Sequence substitutions in a nanobody against a cupin type-2 domain-containing protein from Chloroflexota

The target is a cupin type-2 domain-containing protein from Chloroflexota, and the binder is a nanobody, with residues in each numbered sequentially along the chain shown.

Target sequence: MVIKTLEEAKKMEPQYVWNIAEVVKNNPIPDDRKLTRTFLVDSKYCTALVVQAQPQKEPFIHIHKEHDEFLYILEGEGWAYIGDQKLEVKPGDLVYCPAGMEHGFFMPVKGVRLSIYGPPFDREHPDRVVPSGKDLV

Starting nanobody sequence: QVQLVESGGGLVQAGGSLRLSCVVSGSISSIGSVGWYRQAPGKQRELVAAIFSSGSTFYVDSVKGRFTISKDNAKKTVYLQMNSLKPEDTADYFCNLVLRTSRGLEVWGQGTQVTVSS

Co-folded model of the target and the binder:
């Protein structure tokens, strides 16, 4: 769990406002990556990041055992998988992925999502289980 | 109960055309997204084309310019027009319906075989 402290603020000028389109522009997904994560903030209670994903050929399903995840779709169309349900998603949709539930996306086009985890996501010990064994790192 | 029935498959020579139909029956107020998938022997089922509730379409690169997905809401039917067919298009073709606004209803048809001879 990463918590912003006064010491971190003194060393790093903190940012409070992001324009997601600018984040994407300044952090383009490399052609040789299937997915990138640009972390915006690790607060006391949440982690916020921008996810960019290249077009998929098949669904990617995973589990966060101890984190709720909320994803706001900014770009792309396709399907979300939440537990045993499959649901069409498009820009403007908010997707709720409860802790412990299988979830993921199948977007056959490039996608951009804002992701918020609660509690904060530990990048050194990622709470991510991939039943297929194939992670998109 | 919602059901999907595909038809229009068959044997065709390379360069030929087929039109697949997917008829939606049952109590449903609107069609959500519809996808056509295919599965060749020994391979995983793969998305070929989709028409989303927005009206936008998607095609995999291998069929762009050759295949056209369309729907007729009055007939509750989705079509896949397949032109310039190649032997590598040989597969079972499946229609898939996903509703946008209800609890994740996903329905599959039983499939229709397309065989393209060289």
């Amino acid at each position: 769990m990463v918590i912003k402290t006064l010491e971190e603020a003194k060393k790093m000028e903190p940012q409070y406002v992001w324009n997601i389109a600018e984040v994407v522009k300044n952090n383009p997904i490399p052609d040789d990556r299937k997915l990138t994560r640009t972390f915006l903030v690790d607060s006391k209670y949440c982690t916020a990041l921008v996810v960019q994903a290249q077009p998929q050929k098949e669904p990617f399903i995973h589990i966060h055992k101890e984190h709720d995840e909320f994803l706001y779709i900014l770009e792309g169309e396709g399907w979300a998988y939440i537990g045993d349900q499959k649901l069409e998603v498009k820009p403007g949709d908010l997707v709720y992925c409860p802790a412990g539930m299988e979830h993921g996306f199948f977007m056959p086009v490039k996608g951009v999502r804002l992701s918020i985890y609660g509690p904060p996501f530990d990048r050194e010990h990622p709470d991510r289980v991939v039943p297929s064994g194939k992670d998109l790192v | 109960q919602v059901q999907l029935v595909e038809s229009g498959g068959g044997l065709v020579q390379a360069g030929g055309s087929l039109r697949l139909s997917c008829v939606v029956s049952g109590s449903i107020s609107s069609i959500g997204s519809v996808g056509w998938y295919r599965q060749a022997p020994g391979k995983q089922r793969e998305l070929v084309a989709a028409i989303f509730s927005s009206g936008s379409t998607f095609y995999v690169d291998s069929v762009k310019g050759r295949f056209t997905i369309s729907k007729d809401n009055a007939k509750k039917t989705v079509y896949l027009q397949m032109n310039s067919l190649k032997p590598e298009d040989t597969a079972d073709y499946f229609c898939n319906l996903v509703l946008r606004t209800s609890r994740g209803l996903e329905v599959w048809g039983q499939g229709t075989q397309v065989t393209v001879s060289s």

All structures and binding effects reported here were computed, not measured, and whether any of these designs binds in reality is unknown.

The first step took the starting nanobody as the baseline and tested p.Phe58Val + p.Leu105Lys. Phe58, in CDR2, packed against target Pro108, while Leu105, in CDR3, made only marginal contact with target Lys86. The double variant scored above the baseline, and both substitutions were carried forward. In the model, Val58 still packed against Pro108, and Lys105 lay against target Asp84 and formed a salt bridge with it. Opposite charges probably make lysine the better partner for this aspartate, although the two substitutions were not separated.

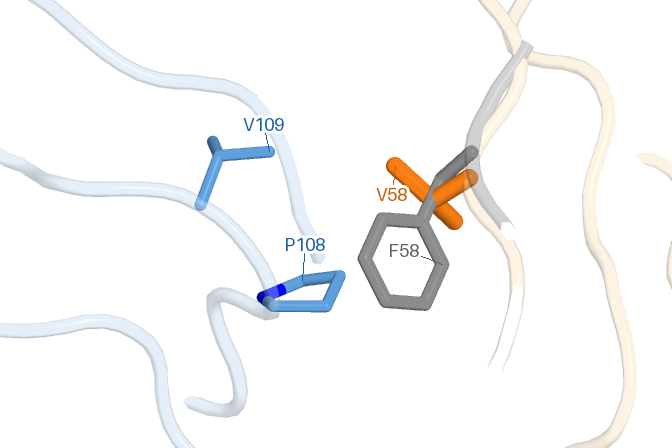
Close-up of p.Phe58Val, with the old side chain in gray, the new one in orange and target residues Pro108 and Val109 in blue. The close-ups each come from a single predicted structure, whose polar contacts are dashed; the text follows the consensus of the predictions, so the two can differ.

The next step combined p.Val98Ile + p.Arg103Trp, both in CDR3. Val98 packed among target Trp79, Lys86 and Leu87, whereas Arg103 sat at the margin near target Gln85. Predicted affinity decreased greatly, and neither substitution was kept. Ile98 touched the same three target residues as valine had, and Trp103 remained marginal. Lys105 no longer packed against Asp84, though its salt bridge persisted. These modest differences do not explain so large a drop.

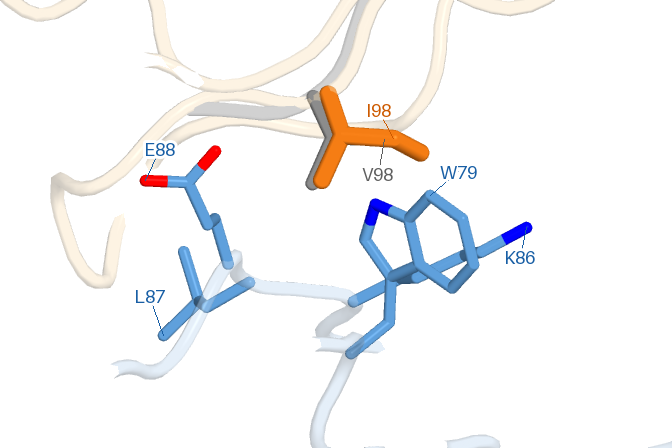
Close-up of p.Val98Ile, with target residues Trp79, Lys86, Leu87 and Glu88 drawn.

Two other CDR3 positions were changed by p.Asn96Met + p.Glu106Gln. Asn96 was only close to target Lys86, but Glu106 packed against that lysine and formed a salt bridge with it. The pair was strongly disfavored by the calculation, so the baseline stood. Met96 gained packing against target Trp79 and Lys86, and Gln106 still lay against Lys86 without the salt bridge. Glutamine is uncharged and cannot replace that ionic contact, which may account for part of the loss. Elsewhere, binder Arg100 lost its salt bridge with target Glu88.

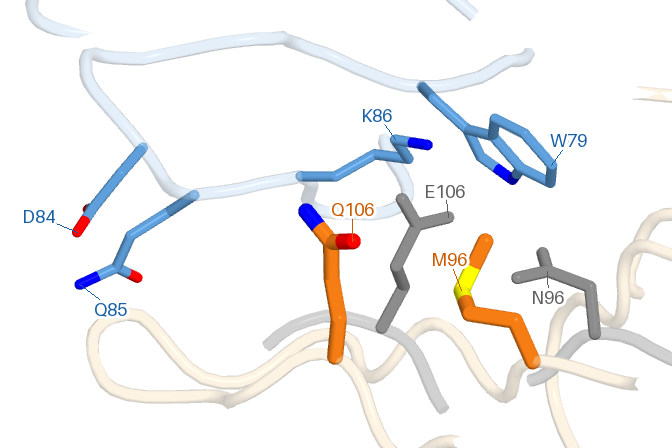
Close-up of p.Glu106Gln and p.Asn96Met, with target residues Trp79, Asp84, Gln85 and Lys86 drawn.

Attention then moved to p.Ser53Arg + p.Leu99Ile. Ser53, in CDR2, hydrogen-bonded to target Glu88 through both its backbone and its side chain; Leu99, in CDR3, paired backbone to backbone with the same glutamate. This variant scored below the baseline and was set aside. Arg53 kept the backbone hydrogen bond and packed against Glu88, but the model showed no salt bridge between them. Ile99 had no steady contact with the target, and Arg100 lost its hydrogen bond to the Glu88 backbone. The likeliest reading is that arginine's bulk and charge did not repay the polar contacts lost around Glu88.

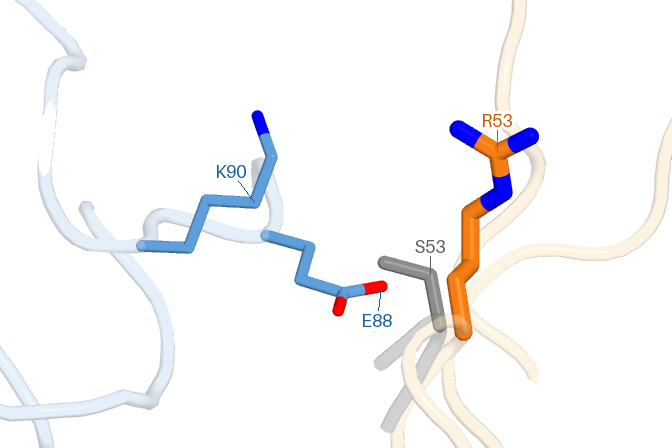
Close-up of p.Ser53Arg, with target residues Glu88 and Lys90 drawn.

A triple variant, p.Gly32Asn + p.Val58Phe + p.Thr101Arg, restored the starting residue at position 58. Val58 packed against target Pro108, Gly32 in CDR1 was just within reach of target Glu88, and Thr101 in CDR3 had no steady contact. The combination was computed to be far less favorable than the baseline, which was retained. Phe58 packed against Pro108 just as valine did, Asn32 stayed marginal and Arg101 found no steady partner. Arg100 lost both its hydrogen bond to the Glu88 backbone and its salt bridge with Glu88. Those losses fit the result, but the contacts do not show which substitution caused them.

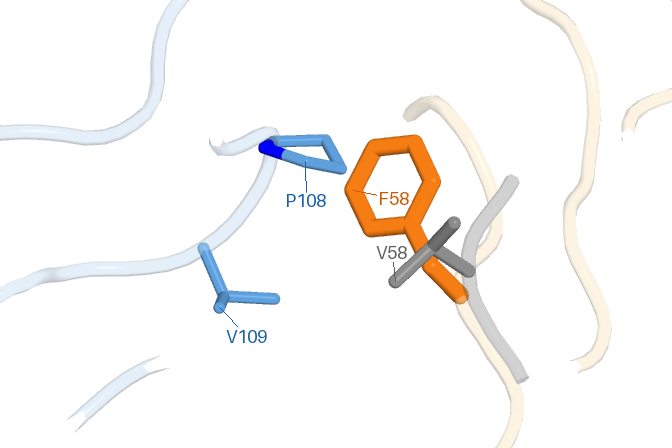
Close-up of p.Val58Phe, with target residues Pro108 and Val109 drawn.

Position 98 was revisited with p.Val98Glu + p.Thr101Val. Val98 still packed against target Trp79, Lys86 and Leu87, and Thr101 remained without steady contact. Predicted affinity again decreased by a large margin, and the baseline was unchanged. Glu98 lost all three packing contacts and lay near target Glu88, a residue of the same charge; Val101 contacted nothing steadily. The backbone pairing of Leu99 with Glu88 also disappeared. Repulsion between the two glutamates probably contributed.

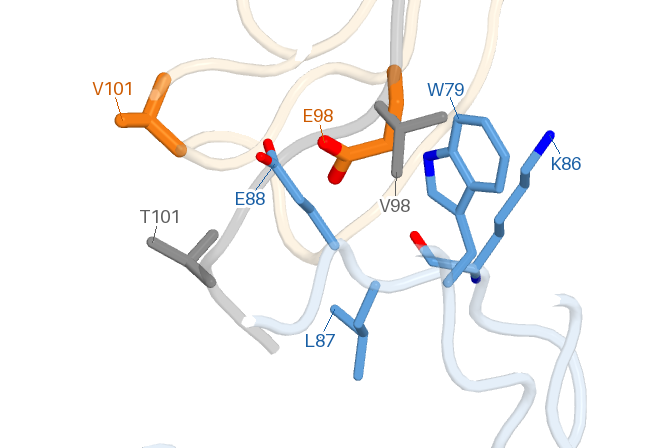
Close-up of p.Val98Glu and p.Thr101Val, with target residues Trp79, Lys86, Leu87 and Glu88 drawn.

Tyrosine was introduced at two sites by p.Ser53Tyr + p.Thr101Tyr. Ser53 supplied its backbone and side-chain hydrogen bonds to target Glu88, while Thr101 had no steady target contact. The calculation disfavored the pair, and neither change was adopted. Tyr101 gained a hydrogen bond to target Asp93, but Tyr53 kept only the backbone bond to Glu88, and Arg100 lost its hydrogen bond to the Glu88 backbone. One new polar contact apparently did not offset the two lost at Glu88.

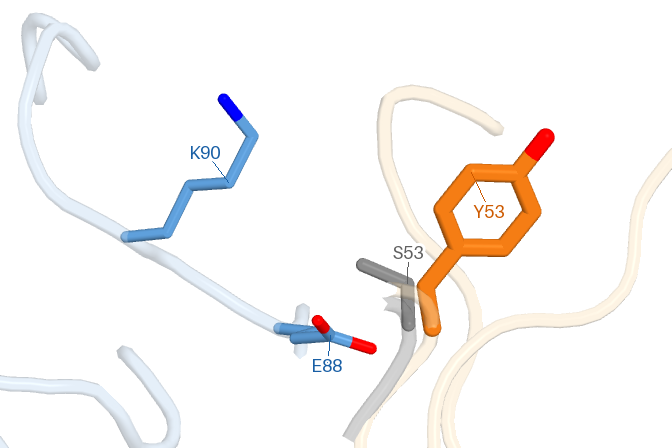
Close-up of p.Ser53Tyr, with target residues Glu88 and Lys90 drawn.

The following step joined p.Phe52Trp + p.Ser56Pro + p.Arg100Glu. Phe52, in CDR2, packed against target Glu77, Gly78, Trp79, Glu88 and Pro108. Ser56, also in CDR2, hydrogen-bonded to Glu77, and Arg100 formed salt bridges with Glu88 and Asp93. The triple variant was computed to be unfavorable relative to the baseline and went no further. Trp52 preserved the packing of phenylalanine and added a hydrogen bond to the Gly78 backbone. Pro56 packed against Glu77 but lost the hydrogen bond, and Glu100 was left with marginal contact to Glu88. Reversing the charge at position 100 removes any salt bridge to these acidic residues, a plausible cause of at least part of the decline.

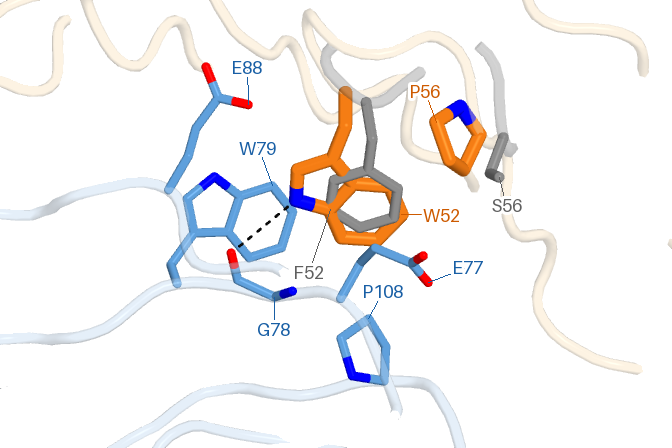
Close-up of p.Phe52Trp and p.Ser56Pro, with target residues Glu77, Gly78, Trp79, Glu88 and Pro108 drawn.

Both CDR2 and CDR3 were altered by p.Ser53Val + p.Val98Asp. The baseline residues were Ser53, hydrogen-bonded to target Glu88, and Val98, packed against target Trp79, Lys86 and Leu87. This variant scored far below the baseline and was discarded. The model gave no reliable placement for it, so its new contacts cannot be described. A charged aspartate would be expected to suit the neighborhood of Trp79 and Leu87 poorly, but the role of Val53 remains unresolved.

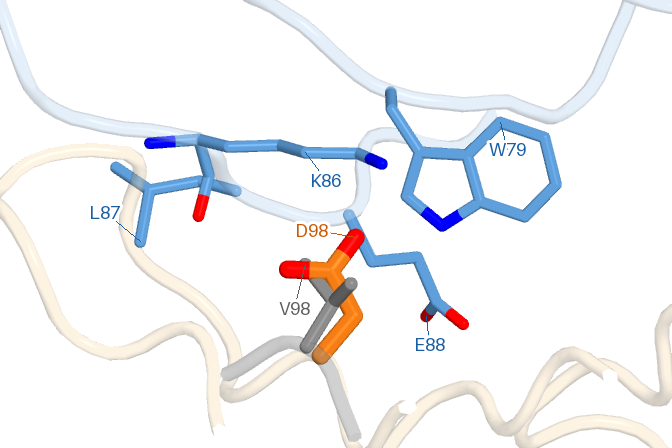
Close-up of p.Val98Asp, with the variant laid onto the earlier design's pose and target residues Trp79, Lys86, Leu87 and Glu88 drawn.

Smaller polar changes came with p.Ser54Asp + p.Leu99Ser. Ser54, in CDR2, hydrogen-bonded to target Glu77, and Leu99 paired through its backbone with target Glu88. Predicted affinity decreased, leaving the baseline in place. Ser99 maintained the backbone pairing, whereas Asp54 lost the hydrogen bond and sat near Glu77 with the same negative charge. That repulsion is a probable contributor. Lys105 also lost its packing and salt bridge with Asp84, for which the substitutions offer no obvious explanation.

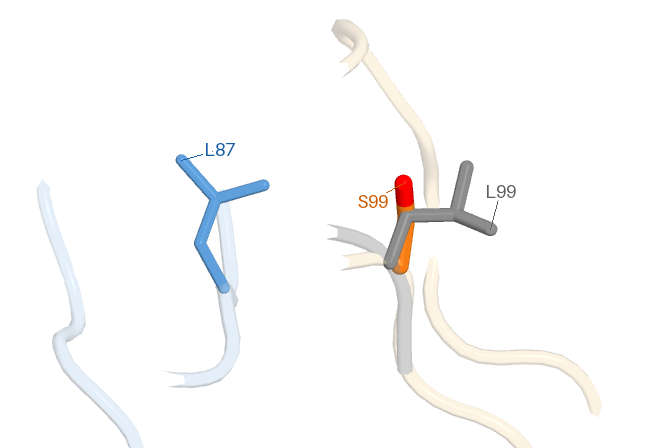
Close-up of p.Leu99Ser, with target residue Leu87 drawn.

In CDR1, p.Gly32Glu + p.Ser33Gln changed adjacent residues. Gly32 lay at the edge of target Glu88, while Ser33 hydrogen-bonded to and packed against target Trp79 and made a backbone hydrogen bond to Glu88. The calculation strongly disfavored the pair, and the baseline was kept. No dependable pose was obtained, so any new contacts are unknown. A glutamate at position 32 would bring negative charge toward Glu88, which may have hurt, but the larger Gln33 could also be responsible.

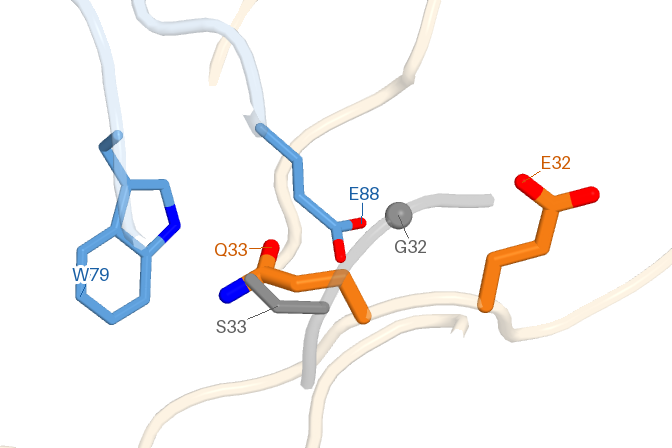
Close-up of p.Ser33Gln and p.Gly32Glu, with target residues Trp79 and Glu88 drawn.

Two conservative changes followed, p.Ser53Thr + p.Glu106Asp. Ser53 hydrogen-bonded to target Glu88 through backbone and side chain, and Glu106 packed against and formed a salt bridge with target Lys86. The pair was favored by the calculation, and Thr53 and Asp106 joined the baseline. Thr53 kept both hydrogen bonds and also packed against Glu88, while Asp106 retained the packing and salt bridge with Lys86. Threonine keeps serine's hydroxyl and adds a methyl group, which may explain the extra packing, but the separate contribution of Asp106 is unknown.

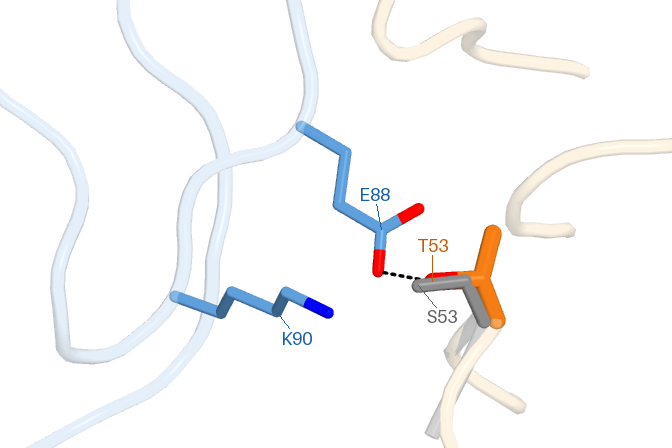
Close-up of p.Ser53Thr, with target residues Glu88 and Lys90 drawn.

The next combination was p.Ser54Gln + p.Leu99Glu + p.Ser102Leu. Ser54 hydrogen-bonded to target Glu77, Leu99 paired backbone to backbone with target Glu88, and Ser102 in CDR3 only skirted target Gln85 and Leu87. The variant scored below the updated baseline, and none of its substitutions was retained. Gln54 left Glu77 for marginal contact with Lys90, Glu99 lost the backbone pairing, and Leu102 gained no firm contact. Ser33 also lost its hydrogen bonds to Glu88. The added negative charge of Glu99 may have disturbed the region around Glu88.

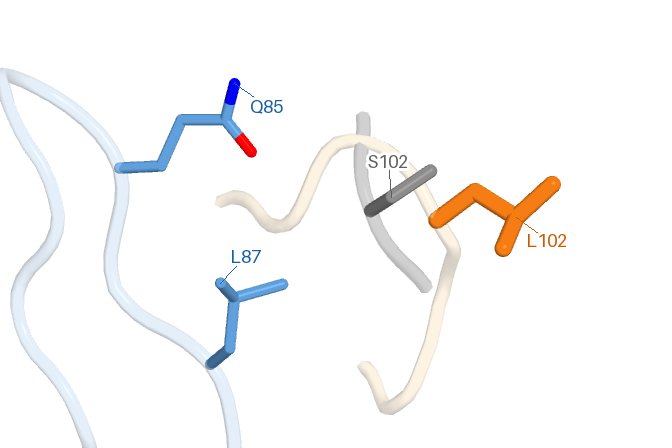
Close-up of p.Ser102Leu, with target residues Gln85 and Leu87 drawn.

CDR1 and CDR2 were then changed together by p.Ile31Ser + p.Gly32Ser + p.Ser56Arg. Ile31 had no steady target contact, Gly32 was marginal to target Glu88, and Ser56 hydrogen-bonded to target Glu77. Predicted affinity increased, and all three substitutions entered the baseline. Arg56 formed a salt bridge with Glu77 and packed against both Glu77 and Val109. Ser31 and Ser32 added no steady contacts. The opposite charges of Arg56 and Glu77 offer a likely reason for the gain, though the serines may also have contributed.

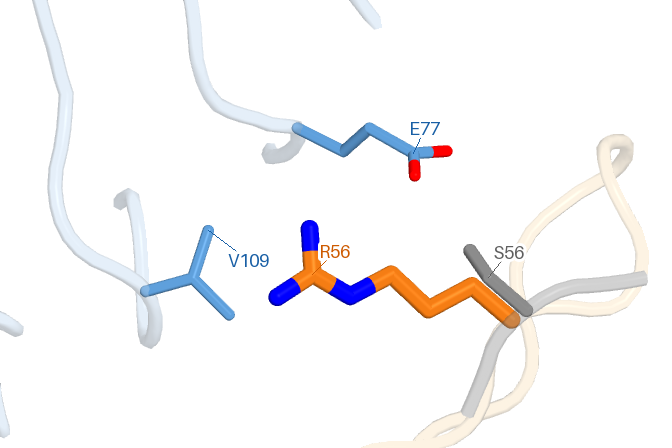
Close-up of p.Ser56Arg, with target residues Glu77 and Val109 drawn.

Tryptophan returned at position 52 in p.Phe52Trp + p.Arg103Gln. Phe52 packed against target Glu77, Gly78, Trp79, Glu88 and Pro108, while Arg103 had marginal contact with target Gln85 and Leu87. The pair was computed to be much less favorable than the baseline and was rejected. Trp52 packed against the same five residues, and Gln103 remained peripheral. However, Ser54 lost its hydrogen bond to Glu77, Arg56 lost its packing on Val109, and Gly104 lost its backbone hydrogen bond to Gln85. Tryptophan's greater size may have disturbed its CDR2 neighbors, but the removal of Arg103 cannot be excluded as the cause.

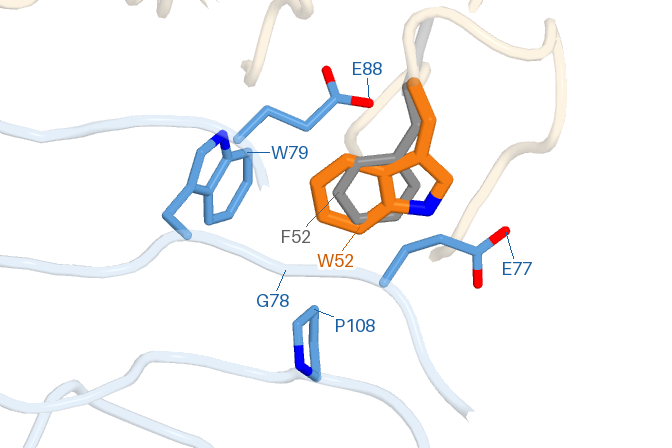
Close-up of p.Phe52Trp, with target residues Glu77, Gly78, Trp79, Glu88 and Pro108 drawn.

In CDR3, p.Leu99Asp + p.Lys105Tyr replaced the residue that paired through its backbone with target Glu88 and the lysine that packed against and formed a salt bridge with target Asp84. The result lay far below the baseline, which was preserved. Asp99 had no steady contact, Tyr105 only grazed Lys86, and Gly104 lost its backbone hydrogen bond to Gln85. Uncharged tyrosine cannot replace lysine's salt bridge with Asp84, a likely part of the loss.

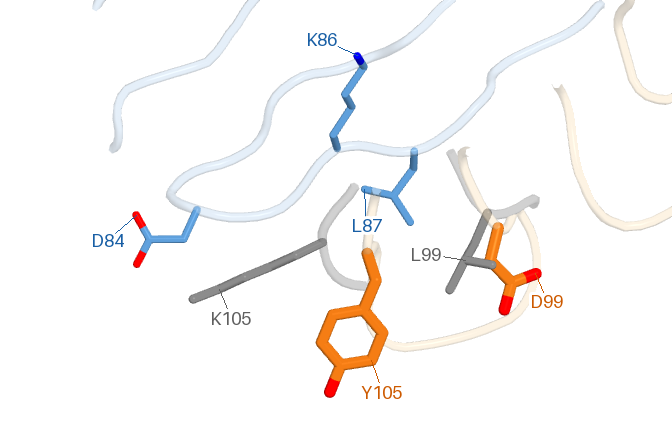
Close-up of p.Lys105Tyr and p.Leu99Asp, with target residues Asp84, Lys86 and Leu87 drawn.

Two CDR2 packing residues were replaced in p.Phe52Ser + p.Val58Asn. Phe52 covered target Glu77, Gly78, Trp79, Glu88 and Pro108, and Val58 also packed against Pro108. The calculation disfavored this variant by a wide margin, and it was not adopted. Its pose could not be modelled with confidence, so its contacts are unknown. Replacing two nonpolar side chains with small polar ones probably weakened the packing.

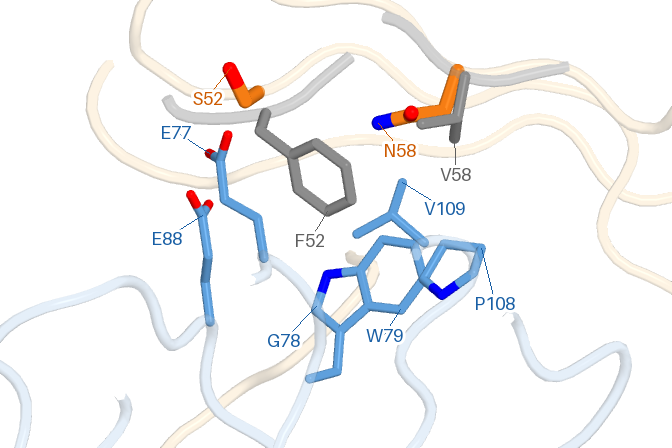
Close-up of p.Phe52Ser and p.Val58Asn, with the variant laid onto the earlier design's pose and target residues Glu77, Gly78, Trp79, Glu88, Pro108 and Val109 drawn.

The best design overall was therefore the baseline established with Ser31, Ser32 and Arg56, which also carried Thr53, Val58, Lys105 and Asp106. It scored far above the starting nanobody.

Final nanobody sequence: QVQLVESGGGLVQAGGSLRLSCVVSGSISSSSSVGWYRQAPGKQRELVAAIFTSGRTVYVDSVKGRFTISKDNAKKTVYLQMNSLKPEDTADYFCNLVLRTSRGKDVWGQGTQVTVSS

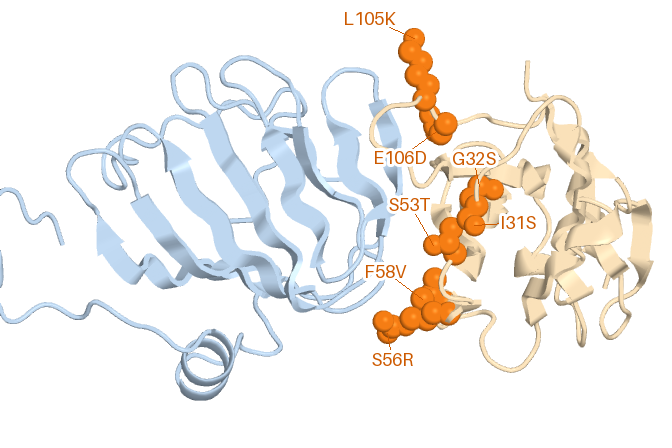
The whole final complex, with the target in pale blue, the binder in pale orange and the side chains that differ from the start shown as orange spheres.

Taken together, the predictions favor a binder that matches a nonpolar surface flanked by charged residues. Phe52 and Val58 should supply nonpolar packing around target Trp79 and Pro108; tryptophan at position 52 kept that packing but appeared only in losing combinations. Val98 suits the space beside Trp79, Lys86 and Leu87, where isoleucine, glutamate and aspartate all accompanied large losses. Near target Glu88, position 53 favors a small hydroxyl side chain, with threonine in the best design, while Arg100 supplies positive charge toward Glu88 and Asp93. Leu99 is best left in place, since every replacement tested there was in a losing variant, even when the backbone pairing survived.

At the edges, the predictions favor complementary charge: Arg56 toward target Glu77, Lys105 toward Asp84, and an acidic residue at position 106 toward Lys86. Ser54 is best kept as a hydrogen-bonding partner for Glu77. The main things to avoid are added negative charge near Glu77 or Glu88, loss of the charged partners at positions 100, 105 and 106, and polar replacements for the CDR2 packing residues. Because substitutions were always tested in combination, these positional preferences remain inferences, not isolated effects.